# A minibinder against an ABM domain-containing protein, mutation by mutation

The surface this minibinder covers on its target, an ABM domain-containing protein, is mostly helical. Small side chains and a tryptophan lie in the middle, acidic residues sit at either end, and a short proline, alanine and leucine stretch runs alongside.

Target sequence: MAIAAMWEARTEPGDGSALAAWVHEAALPTVVDAPGLERIEVFAAPDGPDGDRVVVIALWTGPPVALPEPPTALVARPPHTWNFERLSVGP

Starting binder, 87 residues: SEEFLAKAEEIGEKLKNGETEKEEEWVEELAKLAKEKGVTKEEWNEAKAIIREKYFEPESSLTLKGKLLTYAKVIILMNSYKDKYLQ

Predicted structure:
Amino acid sequence: MAIAAMWEARTEPGDGSALAAWVHEAALPTVVDAPGLERIEVFAAPDGPDGDRVVVIALWTGPPVALPEPPTALVARPPHTWNFERLSVGP
Amino acid sequence: SEEFLAKAEEIGEKLKNGETEKEEEWVEELAKLAKEKGVTKEEWNEAKAIIREKYFEPESSLTLKGKLLTYAKVIILMNSYKDKYLQ
Repeated sequence: MAIAAMWEARTEPGDGSALAAWVHEAALPTVVDAPGLERIEVFAAPDGPDGDRVVVIALWTGPPVALPEPPTALVARPPHTWNFERLSVGP
Repeated sequence: SEEFLAKAEEIGEKLKNGETEKEEEWVEELAKLAKEKGVTKEEWNEAKAIIREKYFEPESSLTLKGKLLTYAKVIILMNSYKDKYLQ
């Protein structure tokens, strides 16, 4: 069974690039070698009404490993996390 | 202040050119100038945008050789200063 672990954080407008940089350089290295990690992808959405968003979606074949907490100065609020069971794989 | 924003542009250029490990020094220099010039929160945010735009300028260079983490640390320090001293 595969679990998609979704991680989302918001920033002040314009800070999404800095948060994404932190994700790539500081957060992802803590999990890339964890057992069961099948794939991890980072997404960004600028210019939202509440600032920028960065989303990390990690696919796990076992229990997900949490990303570390971001520096509070990079985020407008605590990150949100949620797990989804993968129902299908495509194409 | 033109002098303040010019300093921000210099920091962005240094980041683009791959300079690292001077984040605190750069932000302290920027903060000193901000205090001297009476920089507002809005102008501080403009400085952040200048740094971002300079760091991510694609046209002249193949080199995002600067560590992404260095850029993130500059923004962290600038936000910490803003939160503590610019209301």

The binder lays helix 4 across this surface, while helix 3 reaches the end around target Glu12 and Asp15. All structures and outcomes here are computed, with no assay behind them. Each design is made from, and compared with, the best one so far, which I call the baseline.

## The acidic patch and the target helix

The K48F variant looks like a far worse binder than the baseline in the prediction. Binder Lys48, on helix 3, forms salt bridges with target Glu12 and Asp15, whereas the phenylalanine version cannot be placed reliably on the target. An uncharged ring presumably cannot stand in for a positive charge between two carboxylates.

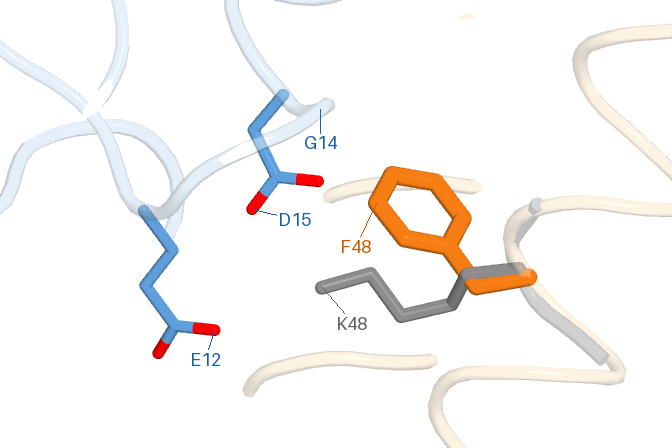
K48F overlaid on the earlier pose near target Glu12, Gly14 and Asp15, with the old side chain gray, the new one orange and target residues blue. The close-ups each come from a single predicted structure, whose polar contacts are dashed; only those that persist from model to model count as bonds in the text.

Built into the baseline, N45Y/Y71L is predicted to loosen binding sharply. Binder Asn45 on helix 3 only grazes target Glu12, while Tyr71 on helix 4 rests against target Ser17 and Ala18. The variant has no dependable binding mode. Leucine may cover those small residues less well than a broad ring, but neither mutation is tested alone.

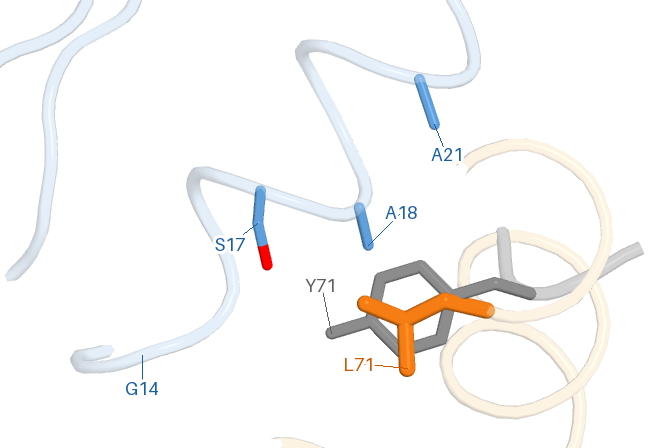
Y71L beside target Gly14, Ser17, Ala18 and Ala21.

K48Y/R52N makes the binder's expected binding far worse. It removes the Lys48 charge along with Arg52, a helix 3 neighbour that lies against target Gly14 and hydrogen bonds to its backbone. No convincing complex emerges. Losing the lysine could be enough, though asparagine may also be too short to reach that backbone.

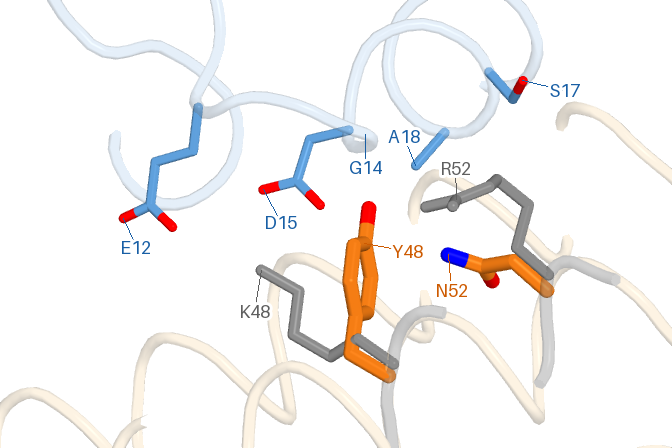
K48Y/R52N overlaid on the earlier pose, near target Glu12, Gly14 and Asp15.

The A72V/I75L design is modelled as a much poorer binder than the baseline. On helix 4, Ala72 sits against target Trp22 and Ile75 against target Ala18. With extra bulk at one position and a shifted branch at the other, the binder's placement becomes uncertain. This suggests a close fit, without showing which mutation disturbs it.

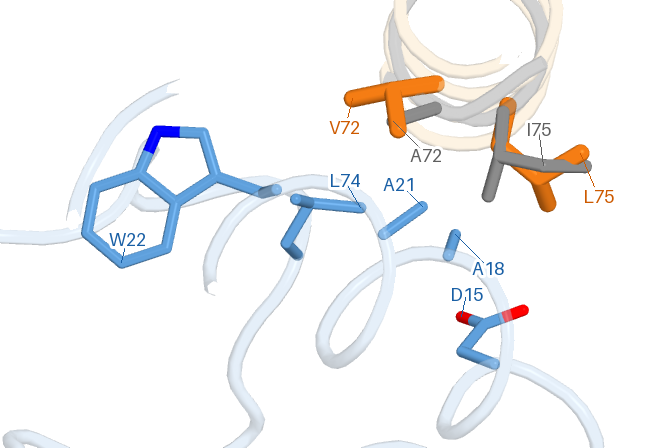
A72V/I75L facing target Ala18, Ala21, Trp22 and Leu74.

## The binder's loop and helix 4

Introducing K65P tightens predicted binding, and the mutation joins the baseline. Binder position 65 lies in the loop before helix 4, where neither lysine nor proline keeps a steady contact with the target. Contacts therefore don't explain the gain. Proline restricts the backbone, so it might hold the loop in a useful shape.

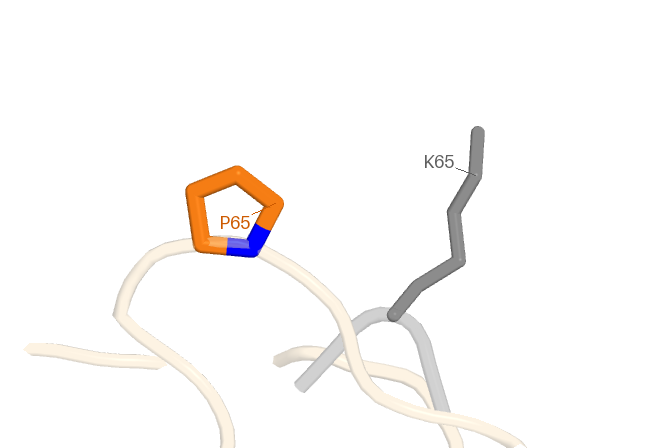
K65P, with the old binder overlaid on the new pose and no target residue near enough to draw.

With K16E/N79K, the binder is expected to bind far worse. Lys16 on helix 1 has no lasting target contact, but Asn79 on helix 4 hydrogen bonds to target Asp15 and the Ala73 backbone, and also nestles against that alanine. The variant finds no clear pose. Lysine probably cannot copy the short amide's geometry, even with an acid nearby, although K16E may contribute.

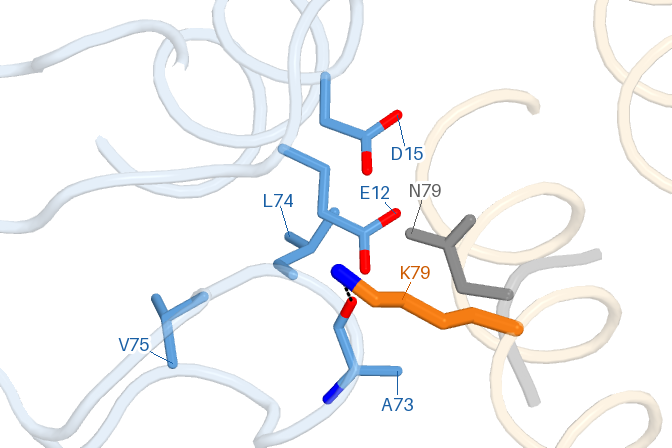
N79K among target Glu12, Asp15, Ala73 and Leu74.

The I75Y/I76L variant comes out as a far weaker predicted binder. In the baseline, binder Ile75 meets target Ala18, and Ile76 meets target Pro71 and Leu74. The new side chains can't be located with confidence. A tyrosine may be too large for the space over Ala18, but this pair doesn't separate the two effects.

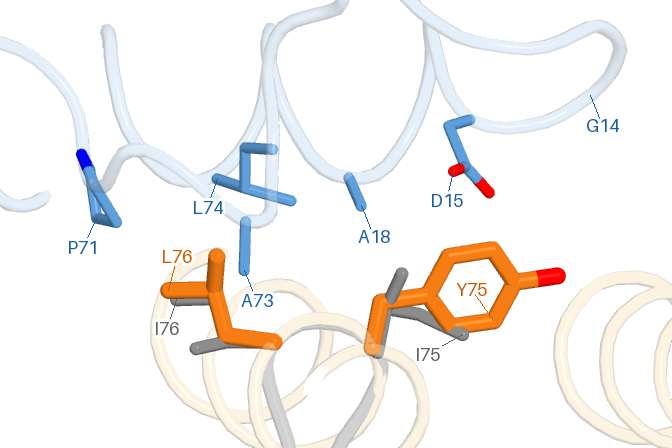
I75Y/I76L overlaid on the earlier pose, near target Ala18, Pro71 and Leu74.

Added to the baseline, D83N leaves computed binding about the same and is not kept. Binder Asp83, late in helix 4, sits near the like charge of target Glu12, while asparagine makes no steady contact. Removing a repulsion ought to help in principle, so this one seems to cost little.

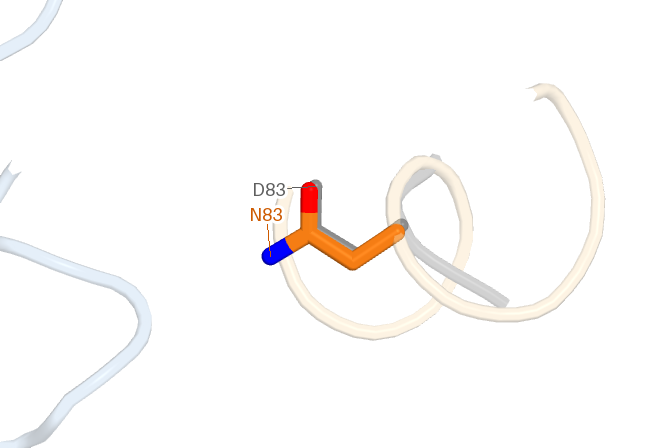
D83N, with no target residue close enough to show.

I76L alone makes the binder bind worse in the prediction. Leucine touches target Pro71 and Leu74 just as isoleucine does, so the contacts offer no clear explanation. Shape may matter, since isoleucine branches closer to the backbone. The loss is smaller than with I75Y/I76L, which suggests the tyrosine does harm of its own.

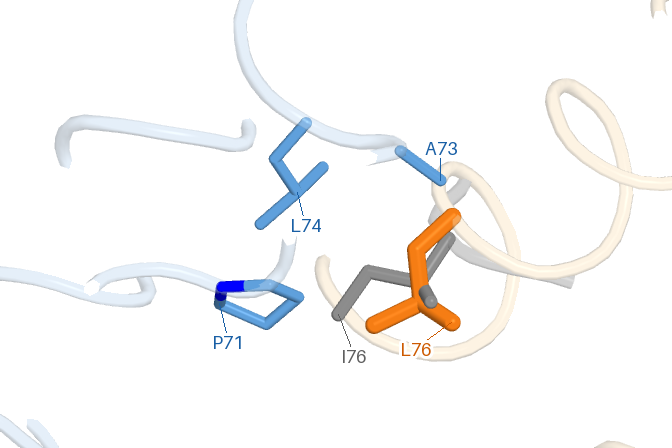
I76L against target Pro71, Ala73 and Leu74.

The A72L variant is predicted to be a far worse binder. In the current baseline, binder Ala72 just brushes target Ala18, Ala21 and Trp22, and with leucine there is no trustworthy complex. Light contact need not mean spare room: the methyl group probably lets the two helices approach closely.

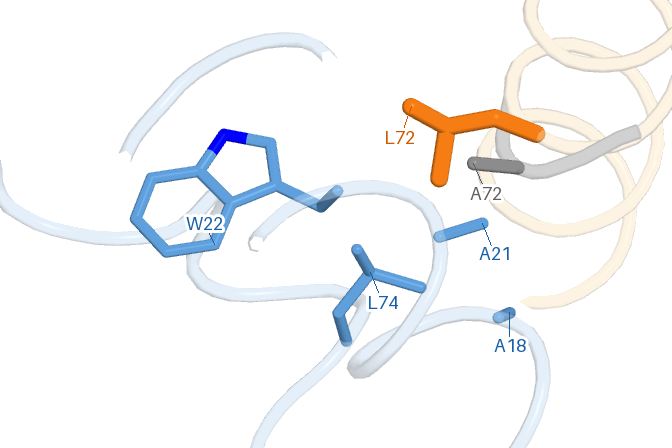
A72L next to target Ala18, Ala21, Trp22 and Leu74.

## Around target Ala73 and Glu12

Engineered into the baseline, N79F/K82H greatly loosens modelled binding. Phenylalanine cannot make the binder's Asn79 hydrogen bonds to target Asp15 and Ala73. Histidine, shorter and mostly neutral, is an unlikely substitute for binder Lys82 in its salt bridge with target Glu12. The pose is unresolved, and either helix 4 mutation could be responsible.

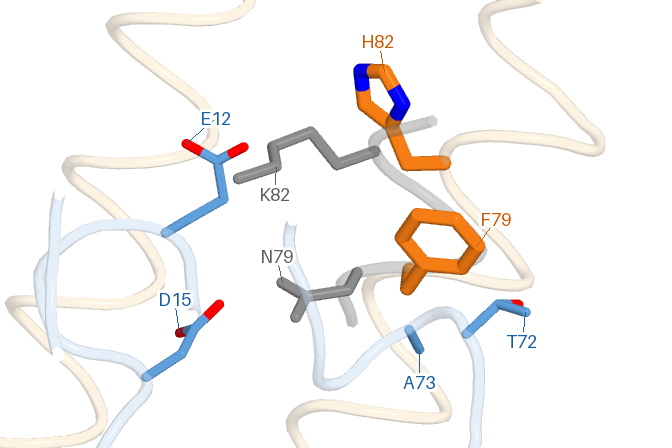
N79F/K82H near target Glu12, Asp15, Thr72 and Ala73.

I76T/S80I makes predicted binding far better, and both mutations join K65P in the baseline. Where binder Ile76 presses on target Pro71 and Leu74, the smaller threonine only skims them and Ala73. One helical turn on, Ile80 packs against target Ala73, which serine hardly reaches.

Elsewhere, the backbones of binder Gly66 and Leu68 gain hydrogen bonds to target Glu25, and binder Ala72 settles against target Trp22. Moving hydrophobic bulk along helix 4 may let the whole helix seat better, but the credit belongs to the pair.

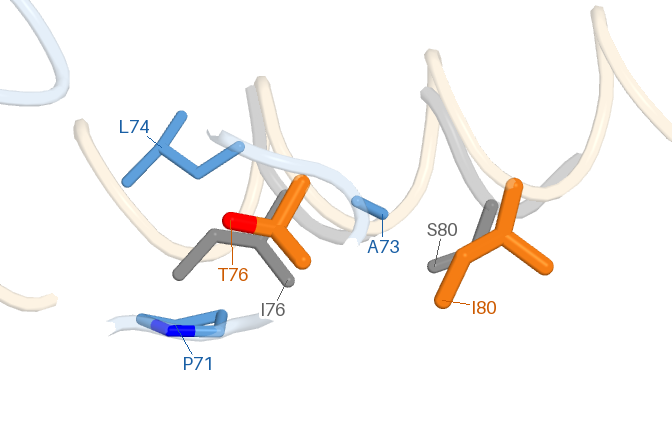
I76T/S80I alongside target Pro71, Ala73 and Leu74.

The N79Y design looks far worse than this new baseline in predicted binding. It swaps the amide linking target Asp15 and Ala73 for a large ring, and no reliable pose remains. This single mutation isolates binder position 79, and it agrees with the lysine and phenylalanine designs in suggesting a need for a compact hydrogen bonding group.

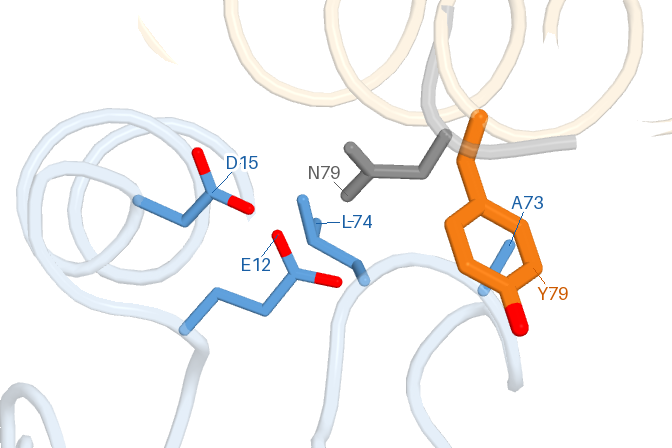
N79Y overlaid on the earlier pose, by target Glu12, Asp15, Ala73 and Leu74.

Putting K82Y into the baseline weakens computed binding a great deal. The salt bridge to target Glu12 goes, and tyrosine finds no steady partner. Binder Arg52, Phe56 and Ile75 also lose their packing on target Gly14, Ser17 and Leu74, respectively. In exchange, binder Lys41 pairs with Glu12, Tyr71 hydrogen bonds to Ser17, and Ile75 touches target Asp15. These gains apparently cannot replace what Lys82 holds in place.

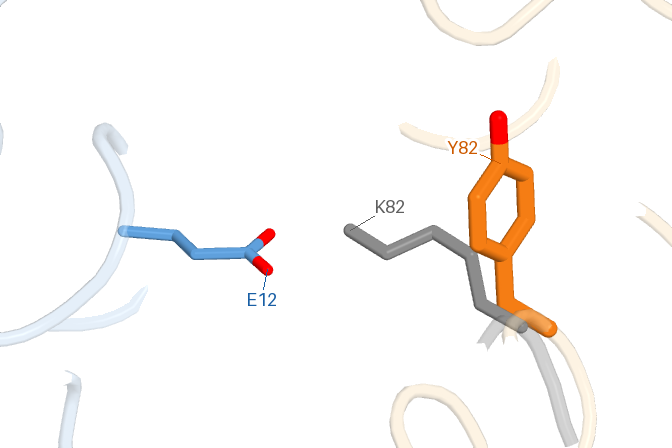
K82Y and target Glu12.

## The Glu25 end and the periphery

With L68R/K82R, the binder is expected to bind about as well as before, so the baseline stays. At the start of helix 4, Arg68 keeps leucine's packing on target Ala21 and Glu25, adds target His24, and trades a backbone hydrogen bond to Glu25 for a salt bridge. Binder Arg82 retains the bridge to target Glu12, suggesting that charge is what counts there.

Binder Tyr71 and Ala72 gain contacts with target Ser17 and Ala18, and binder Asp83 no longer sits close to Glu12, but binder Gly66 loses its bond to Glu25. The changes may simply cancel.

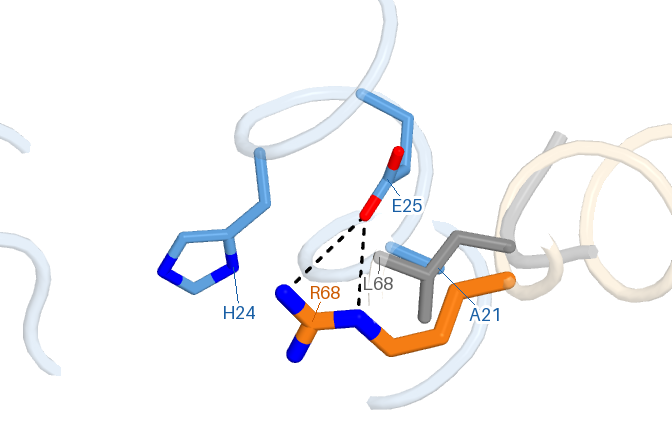
L68R beside target Ala21, His24 and Glu25.

The G66Y/I75L variant is a much worse binder by prediction. In the baseline, the backbone of loop residue Gly66 bonds to target Glu25, and binder Ile75 lies against target Ala18 and Leu74. The variant's position on the target is unclear. Tyrosine may resist a loop shape open to glycine, but I75L appears in an earlier large loss too, so both are suspects.

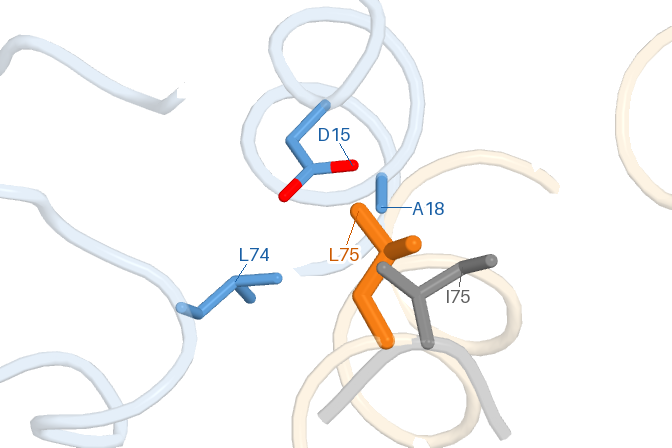
I75L overlaid on the earlier pose, near target Asp15, Ala18 and Leu74.

Placed in the baseline, A72I strongly loosens predicted binding. Isoleucine reaches target Ala21 and Glu25 as well as Trp22, and binder Tyr71 gains a hydrogen bond to target Ser17. However, binder Gly66, Leu68 and Leu69 all lose their backbone bonds to Glu25. The bulk likely props this end of helix 4 away, consistent with the valine and leucine designs.

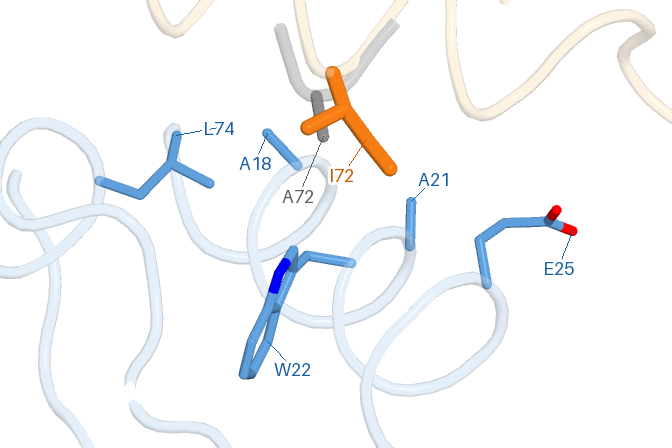
A72I facing target Ala18, Ala21, Trp22 and Glu25.

E57M/S60K makes modelled binding far worse. Both positions lie in the binder loop after helix 3, and neither holds a target contact before or after mutation. The contacts leave this unexplained, though a change in loop conformation is possible.

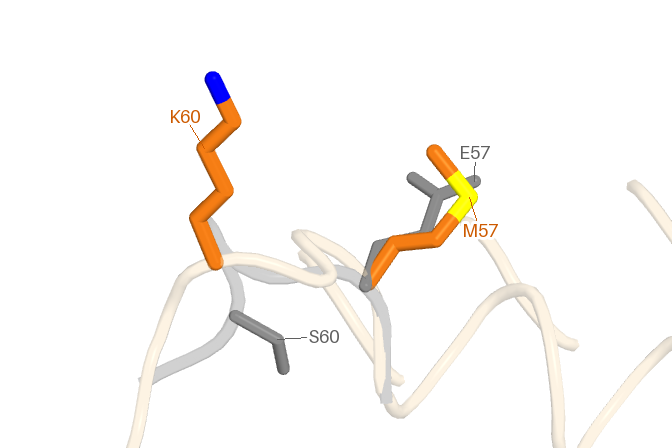
E57M/S60K, with no target residue within drawing range.

The E59H/Y81F variant looks like a far poorer binder in the prediction. Neither binder position, 59 in the loop or 81 on helix 4, engages the target steadily in either form. Yet binder Leu68 and Leu69 lose their backbone bonds to target Glu25, and Arg52 loses its packing on target Gly14, while Ile75 picks up target Asp15. The effect seems indirect and can't be assigned to one mutation.

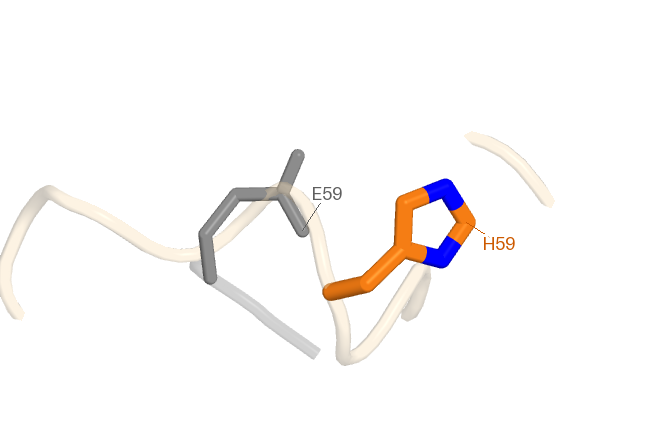
E59H, with the old binder overlaid on the new pose and no target residue close enough to appear.

## The whole interface

The best design overall is K65P/I76T/S80I, which has a confidently modelled interface and is predicted to bind far better than the starting binder.

Final sequence: SEEFLAKAEEIGEKLKNGETEKEEEWVEELAKLAKEKGVTKEEWNEAKAIIREKYFEPESSLTLPGKLLTYAKVITLMNIYKDKYLQ

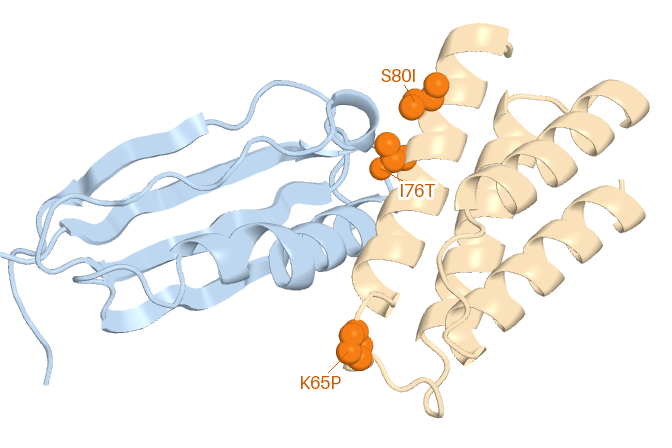
The final complex, with the target pale blue, the binder pale orange and the side chains changed by K65P/I76T/S80I as orange spheres.

At target Glu12 and Asp15, the predictions favor positive charge from binder positions 48 and 82. Lysine serves at both, and arginine is tolerated at 82 alongside L68R. They also favor a compact amide at binder position 79, linking target Asp15 to the Ala73 backbone. Aromatic replacements fare badly at all three positions.

Across the middle, the preferred binder keeps a small Ala72 against target Trp22, with Tyr71 and Ile75 covering target Ala18, and Arg52 and Phe56 meeting target Gly14 and Ser17. Of these, only position 72 is tested alone. Beside target Ala73, the favored combination is binder Thr76 with Ile80.

At target Glu25, the predictions favor backbone hydrogen bonds from binder Gly66, Leu68 and Leu69, with proline just before them at position 65. They argue against extra bulk at 72, leucine at 76, and assuming that a binder residue is free to change because it doesn't touch the target.